A binder for this site on an ATP/GTP-binding protein from Actinomycetes faced a problem of mixed chemistry. The surface was built mostly from beta strands, with small aliphatic side chains and a tryptophan set among glycine-rich turns, glutamines and lysines. Covering such a surface means taking water away from its nonpolar groups without leaving its polar groups short of partners.

The target's sequence was: MVLLKPTIEMAPPPGSAGAVVGVPVWMWIDRGPSNTGPVSKSVSAGGVTVTATAVVSEVDWAMGDGHSVTCTSPGTPYDVSRAAQGSPDCGYVYQLRSLPERTGGSGKYQITATSVWSIHWAGGGQQGNQTLRLSASTTLAVGELQSVNRGGNG

The starting design, a helical minibinder of 64 residues, was: MSPEEKILEEIPLSEESKKAFYKIYDESKEMFMIESPEDMKEFVNGMRAVAKEYKEMDEEKAKQ

Predicted complex (target, then binder):
């Protein structure tokens, strides 16, 4: 049974400079047996079988600005027809630009997604649960909409 | 003393059941991807329950 770190997806794309204060960011992770489950494996000996089933139950997002979002699903891939509405299940709206003084000089927020795997096992008339957390990180620069009278231009 | 040996001191098994228990223990430990002491405690508790299942099987065979 192979459980992988989350593969982060975002709109605007991870690592990009396309995000804007006040405009919803969409967040999701790639789906698949090793990325989100469900996935199962069994072991057997001497008339006893133990079976484990693992599935991602939530994804915790640290947004790099001191705020966090808990999404109770892997999220929904970006859909341009719903851009004004934002993600139906996993999104975030930044309130502040990713200025170098807020980001340790980089000008980008560091975003960490943590997949929370729920692992249920059963065997020999017994059962139990365990949790496994796997993380990945990316960056996102967050700016403001440009105008002729804004301080950066003016 | 290893956690699996401690379980078998508490729950003595036949030689056949002991071999089966060690196989289940080793393969399950790898399968559950244990990261923390708390997860290890829960795993050991589950394996103690599996050992009790083998003990019941040994006792059922002894009635024959």
């Amino acid at each position: 049974m192979v459980l992988l770190k989350p593969t982060i997806e975002m709109a605007p794309p991870p690592g990009s400079a396309g995000a804007v204060v006040g405009v919803p960011v969409w967040m999701w992770i790639d789906r698949g047996p090793s990325n989100t489950g469900p996935v199962s494996k069994s072991v057997s000996a001497g008339g006893v079988t133990v079976t484990a089933t693992a599935v991602v139950s939530e994804v915790d997002w640290a947004m790099g600005d001191g705020h966090s979002v808990t999404c109770t699903s892997p999220g929904t891939p970006y859909d341009v027809s719903r851009a004004a509405q934002g993600s139906p299940d996993c999104g975030y709206v930044y309130q502040l630009r990713s200025l170098p003084e807020r980001t340790g000089g980089s000008g980008k927020y560091q975003i960490t997604a943590t997949s929370v795997w729920s692992i249920h096992w059963a065997g020999g008339g017994q059962q139990g649960n365990q949790t496994l957390r796997l993380s990945a990180s990316t960056t996102l620069a967050v700016g403001e909409l440009q105008s002729v009278n804004r301080g950066g231009n003016g | 003393m290893s956690p699996e040996e401690k379980i078998l001191e508490e729950i003595p098994l036949s030689e056949e059941s002991k071999k089966a228990f060690y196989k289940i223990y080793d393969e399950s430990k790898e399968m559950f991807m244990i990261e923390s002491p708390e997860d290890m405690k829960e795993f050991v508790n589950g394996m103690r329950a599996v050992a009790k299942e083998y003990k019941e099987m040994d006792e059922e065979k002894a009635k024959q």

Every structure and outcome described here came from computation, and none was measured in an assay.

## Round 1: G46N

The first change, G46N, gave a side chain to Gly46 in the binder's third helix, which had only grazed the target's Trp121. For G46N, predicted binding to the target was steady. The asparagine rested against Trp121, but that contact alone seemed to add little, and the starting design stayed in place.

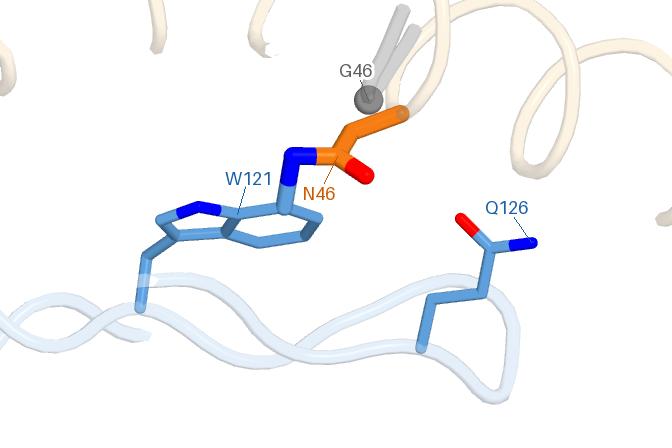
G46N is shown near the target's Trp121 and Gln126, with the old side chain in gray, the new one in orange and target residues in blue. These views use one predicted model apiece and draw its polar contacts as dashes; some don't hold up in repeat predictions, and the text doesn't count them.

## Round 2: S28W

S28W enlarged Ser28 in the binder's second helix, a residue in faint contact with the target's Val43 and Val50. The variant's computed affinity sank below that of the best design so far. The tryptophan lay across the target's Val43, Val50, Thr51, Ala52 and Trp121, while other contacts shifted: the binder's Phe32, for example, traded the target's Trp121 for Ile119. The double ring may have been too bulky to fit without disturbing its neighbors.

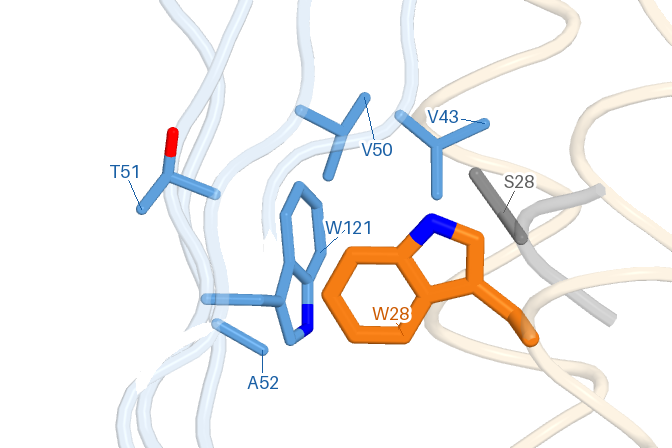
S28W is shown with the target's Val43, Val50, Thr51, Ala52 and Trp121.

## Round 3: M31L, F32Y, F43Y and G46S

This round combined M31L, F32Y, F43Y and G46S. The binder's Met31 had leaned on the target's Lys41 and Ala52, and its Phe32 on Ala52 and Trp121, while its Phe43 and Gly46 brushed the target's Gln130 and Trp121, respectively. The variant was expected to bind far more weakly than the best design so far. It could not be placed reliably on the target, so neither a contact nor a single change could be blamed.

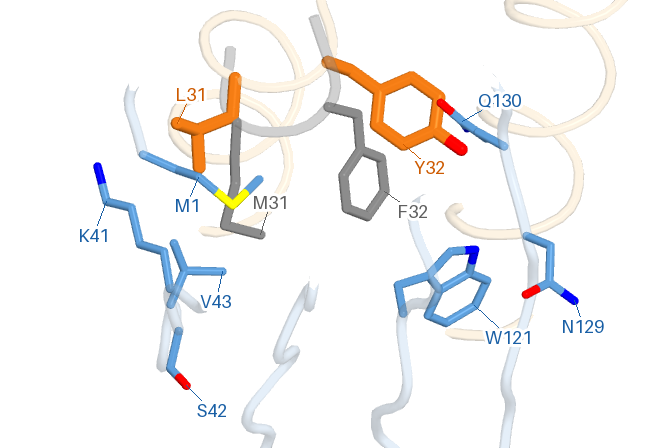
M31L and F32Y are overlaid on the earlier design's pose, near target residues including Lys41, Val43, Trp121 and Gln130.

## Round 4: F32W

F32W widened the ring of the binder's Phe32, which sat against the target's Ala52 and Trp121. In the prediction, this mutant looked like a wash. The tryptophan kept Trp121 and gave up Ala52 for packing and hydrogen bonds with the target's Gln130, apparently an even exchange.

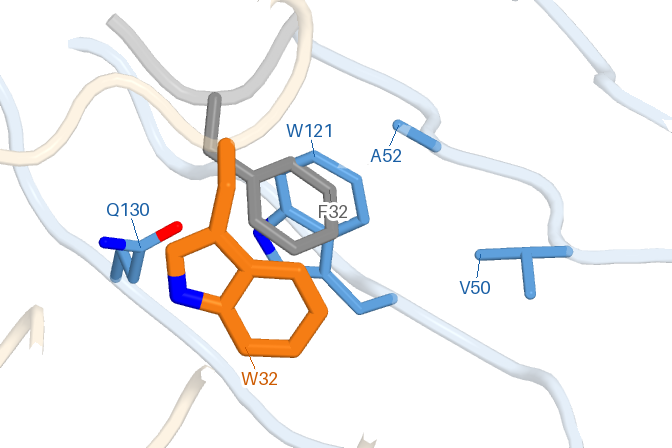
F32W is shown with the target's Val50, Ala52, Trp121 and Gln130.

## Round 5: E53D

Here the change was E53D, which shortened a glutamate in the binder's third helix that touched the target's Gly124. Modelled binding was essentially unaffected by it. Aspartate kept both the charge and the contact, which probably explained the tie.

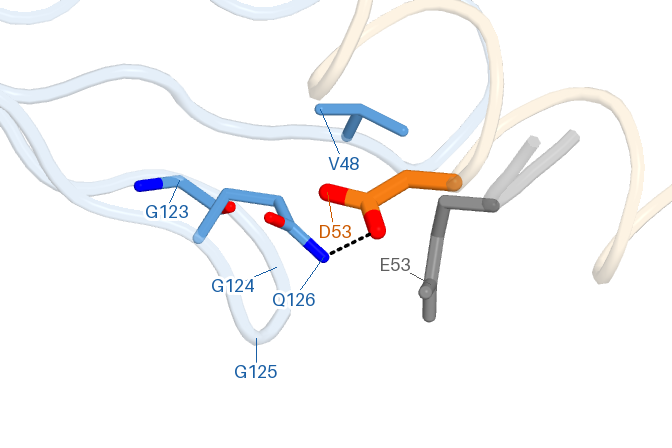
E53D is shown beside the target's Val48 and the stretch from Gly123 to Gln126.

## Round 6: K6E, E42Q, G46N and A49L

K6E, E42Q, G46N and A49L came together. The binder's Lys6, in the first helix, had no lasting contact with the target. In its third helix, Glu42 skimmed the target's Asn129 and Gln130, Gly46 skimmed the target's Trp121, and Ala49 rested on the target's Gln126. With these changes, predicted affinity rose, and all four were carried forward.

The new Gln42 hydrogen-bonded to the backbone of the target's Asn129, Asn46 lay against Trp121 and Gln126, and Leu49 stayed on Gln126, while Glu6 made no steady contact. A closer fit of the third helix along this strand was a plausible reason. No single change could take the credit, and G46N alone had been neutral.

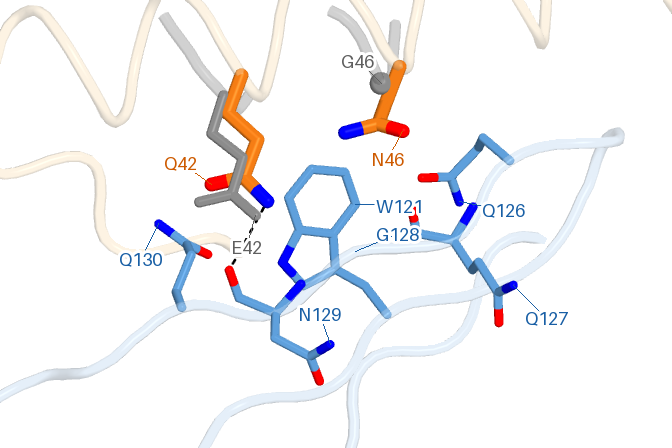
E42Q and G46N are shown with the target's Trp121 and the strand from Gln126 to Gln130.

## Round 7: V50I

V50I lengthened the binder's Val50, in the third helix, which lightly touched the target's Val48, Val50, Gly123, Gly124 and Gln126. For V50I, computed binding held steady. Isoleucine settled against the target's Trp121 and Gln126, but the firmer contact brought no evident benefit, and valine was retained.

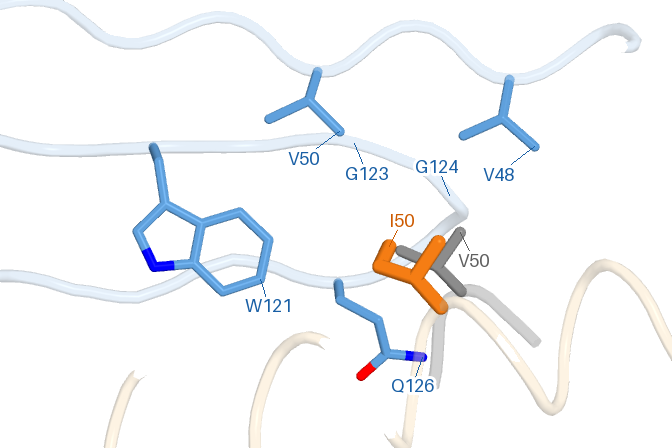
V50I is shown among target residues including Val48, Val50, Trp121 and Gln126.

## Round 8: A20K

A20K put a long, charged side chain in place of Ala20, in the binder's second helix, which sat on the target's Ala45. The variant's predicted affinity sank far below that of the best design so far. Lysine reached the target's Ala45 and Gly46, but the binder's Lys23 lost Ala45 and its Tyr54 lost Gly46. The larger residue probably crowded its neighbors away from this turn.

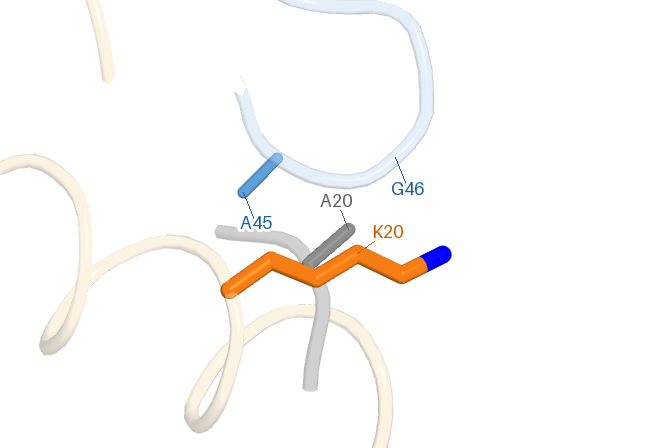
A20K is shown with the target's Ala45 and Gly46.

## Round 9: Y54N

Y54N replaced Tyr54 in the binder's third helix, which hydrogen-bonded to the backbone of the target's Ala45 and covered its Gly46 and Val48. One would have expected this variant, on the computed evidence, to bind far more weakly. No dependable bound arrangement emerged. Asparagine presumably lacked both the reach for that hydrogen bond and a broad face to lay on the turn.

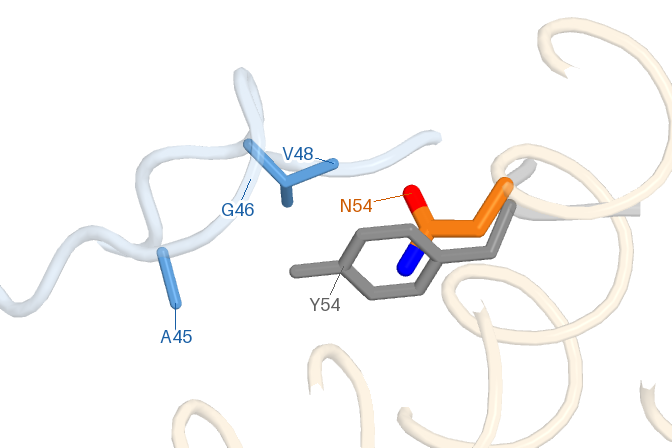
Y54N is overlaid on the earlier design's pose, beside the target's Ala45, Gly46 and Val48.

## Round 10: E27I

E27I made a nonpolar residue of Glu27, in the binder's second helix, which lay against the target's Val43. In the prediction, the mutant looked like a large step backward. Its position on the target was uncertain, and the old contact did not explain the loss. A side chain branched close to the backbone may have fitted poorly, or the negative charge may have mattered.

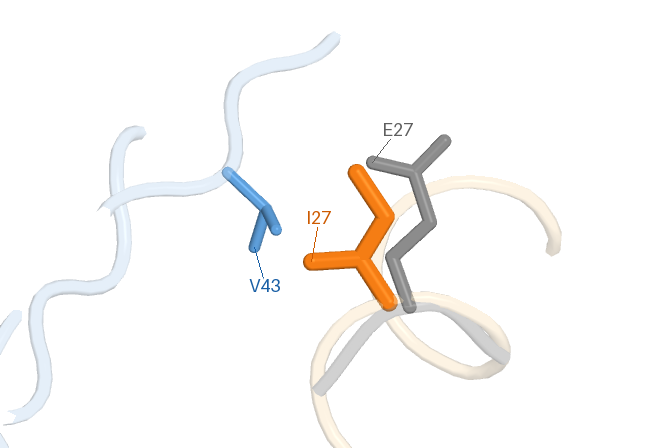
E27I is overlaid on the earlier design's pose, next to the target's Val43.

## Round 11: L49G

Here L49G was examined, removing the binder side chain that rested on the target's Gln126. Predicted binding was about the same. Glycine only brushed the target's Gly124 and Gln126, which suggested that the leucine was not essential to the gain in round 6. Leu49 nevertheless remained, since a tie did not displace the best design so far.

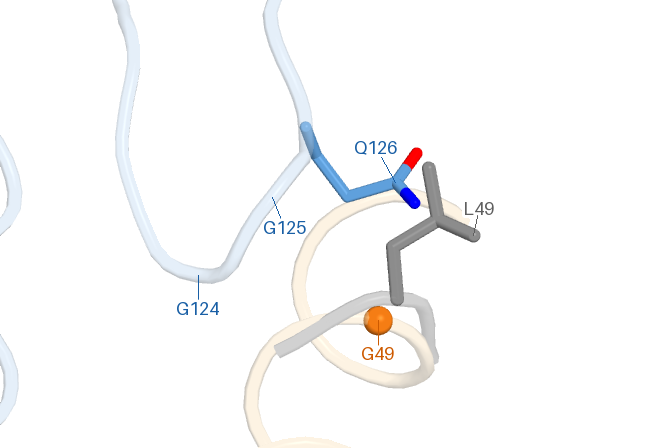
L49G is shown with the target's Gly124, Gly125 and Gln126.

## Round 12: M33G

M33G stripped the side chain from Met33, in the loop after the binder's second helix, where it touched the target's Leu3. With M33G, modelled affinity rose sharply, and the change was kept.

Glycine itself scarcely reached the target's Leu134, and the gains appeared elsewhere. The binder's Ile24 met the target's Val50, its Phe32 moved from the target's Ala52 to Leu132, and its Asp39 hydrogen-bonded to the backbone of the target's Arg133, although its Met31 lost the target's Val43. Less bulk, or glycine's wider range of backbone angles, may have let the flanking helices seat better.

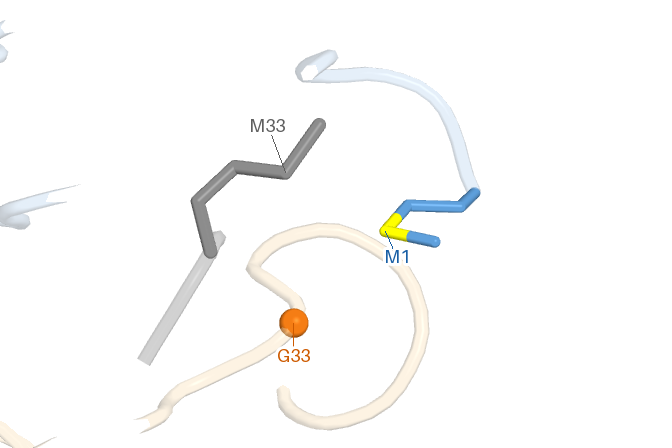
M33G is shown near the target's Met1, with the earlier binder overlaid on the new pose.

## Round 13: S28F

S28F returned to the binder's Ser28, which now only grazed the target's Val43. For S28F, predicted binding was higher, and this became the best design so far. The ring lay on the target's Lys41, Val43, Val50 and Ala52. Nearby, the binder's Glu27 gained a salt bridge and a backbone hydrogen bond with Lys41, while its Lys23 exchanged a hydrogen bond to the target's Ser44 for contact with Val43.

Phenylalanine seemed to fill a nonpolar space for which tryptophan had been too large. The tryptophan had been tried in an earlier design, however, so size was not the only difference.

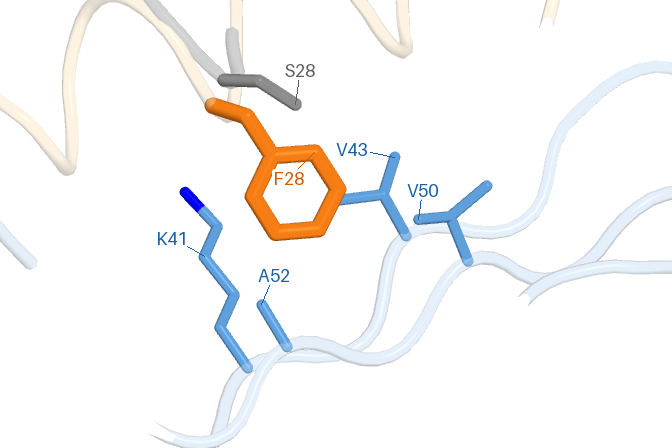
S28F is shown with the target's Lys41, Val43, Val50 and Ala52.

## Round 14: E53V

E53V replaced the binder's Glu53, which by now touched the target's Val48 and Gly124 and hydrogen-bonded to the backbone of its Gly125. The variant's expected affinity stayed level with the best design so far, and it was not adopted. Valine kept Val48 and Gly124 and added the target's Gln126, but the Gly125 bond vanished, as did hydrogen bonds from the binder's Gln42 and Asn46. Added packing may have offset the polar losses.

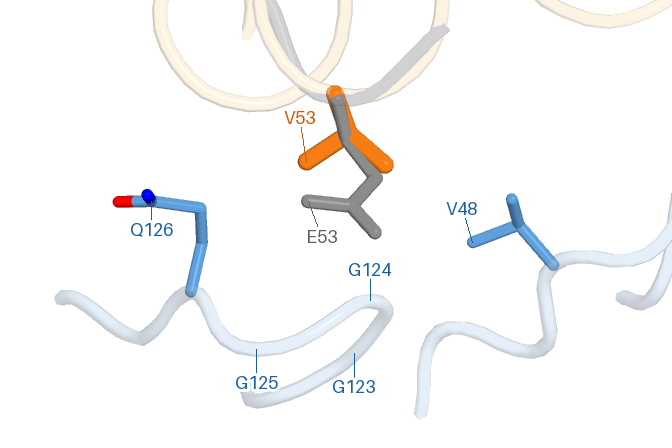
E53V is shown beside the target's Val48 and the stretch from Gly123 to Gln126.

## Round 15: F28E

F28E put an acid in place of the binder's Phe28, which covered the target's Lys41, Val43, Val50 and Ala52. The variant was expected to bind far more weakly than the best design so far. Glutamate held only Val43 and Val50, the salt bridge from the binder's Glu27 disappeared, and its Gln42 and Phe43 lost hydrogen bonds. Setting a charge against valines probably cost hydration while giving up the ring's packing.

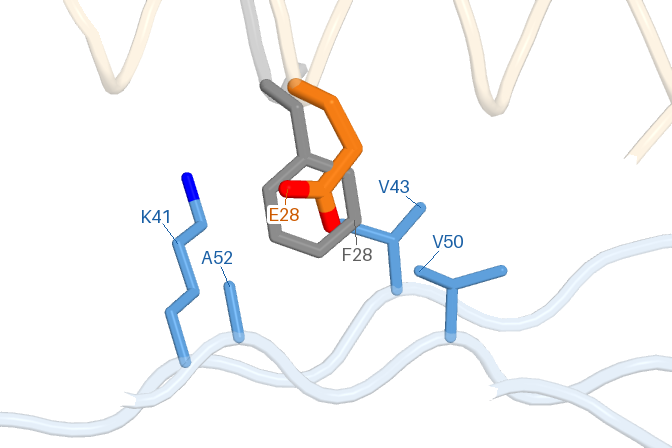
F28E is shown with the target's Lys41, Val43, Val50 and Ala52.

## Round 16: M31L

M31L, now alone, altered the binder's Met31, which touched the target's Leu3 and Lys41 and shared a backbone-to-backbone hydrogen bond with Leu3. As modelled, the mutant looked like a wash, and methionine stayed. Leucine preserved those interactions and also reached the target's Met1 and Val2, so either nonpolar side chain seemed adequate.

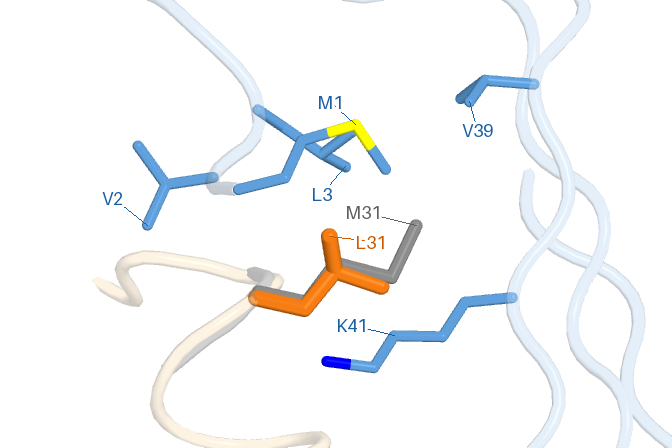
M31L is shown with the target's Met1, Val2, Leu3, Val39 and Lys41.

## Round 17: Q42E

Here Q42E restored the original charge at the binder's Gln42, which lay on the target's Gln130 and hydrogen-bonded to the backbone of its Asn129 and Thr131. Predicted binding was largely unaffected, and glutamine was retained. Glutamate lost only the Asn129 bond, which therefore appeared dispensable in this design.

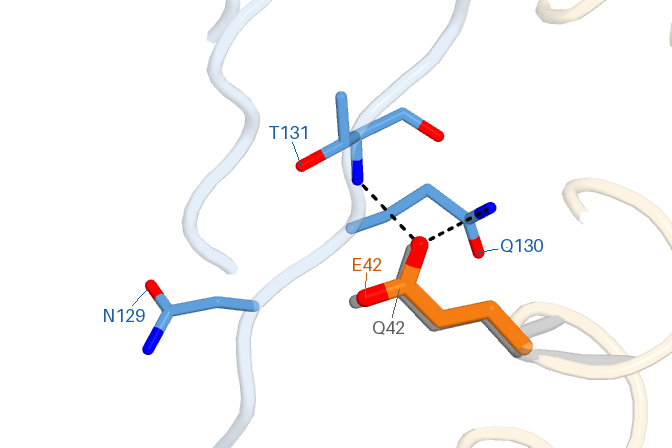
Q42E is shown with the target's Asn129, Gln130 and Thr131.

## The resulting design

The best design overall came from round 13 and carried K6E, S28F, M33G, E42Q, G46N and A49L. It was predicted to bind far better than the start, with a confidently modelled interface.

Its sequence was: MSPEEEILEEIPLSEESKKAFYKIYDEFKEMFGIESPEDMKQFVNNMRLVAKEYKEMDEEKAKQ

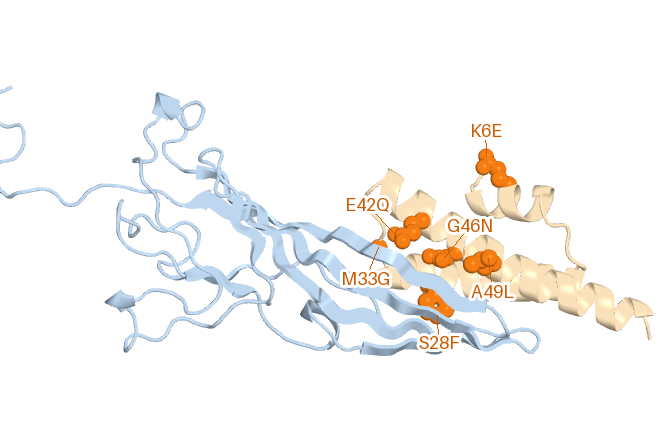
The whole final complex is shown with the target in pale blue, the binder in pale orange and the side chains that differ from the start as orange spheres.

The predictions favored a binder whose second helix covered the target's Val43, Ala45, Val50 and Ala52 with side chains of matching size: a small alanine at position 20, isoleucine at 24 and phenylalanine at 28. Beside these, the binder's Glu27 paired with the target's Lys41. Glycine was favored at loop position 33, with an aromatic residue at 32 reaching the target's Ile119 and Leu132.

On the binder's third helix, the predictions favored Tyr54, which offered both a ring and a hydrogen bond to the target's turn from Ala45 to Val48. The binder's polar Asp39, Gln42 and Asn46 bonded along the target strand from Asn129 to Arg133, though none was shown to be decisive alone. Binder positions 31, 32, 42, 49, 50 and 53 tolerated the single changes tried there. The choices to avoid, as computed, were lysine at 20, isoleucine at 27, a short polar substitute for Tyr54, and an acid or probably a ring as large as tryptophan's at 28.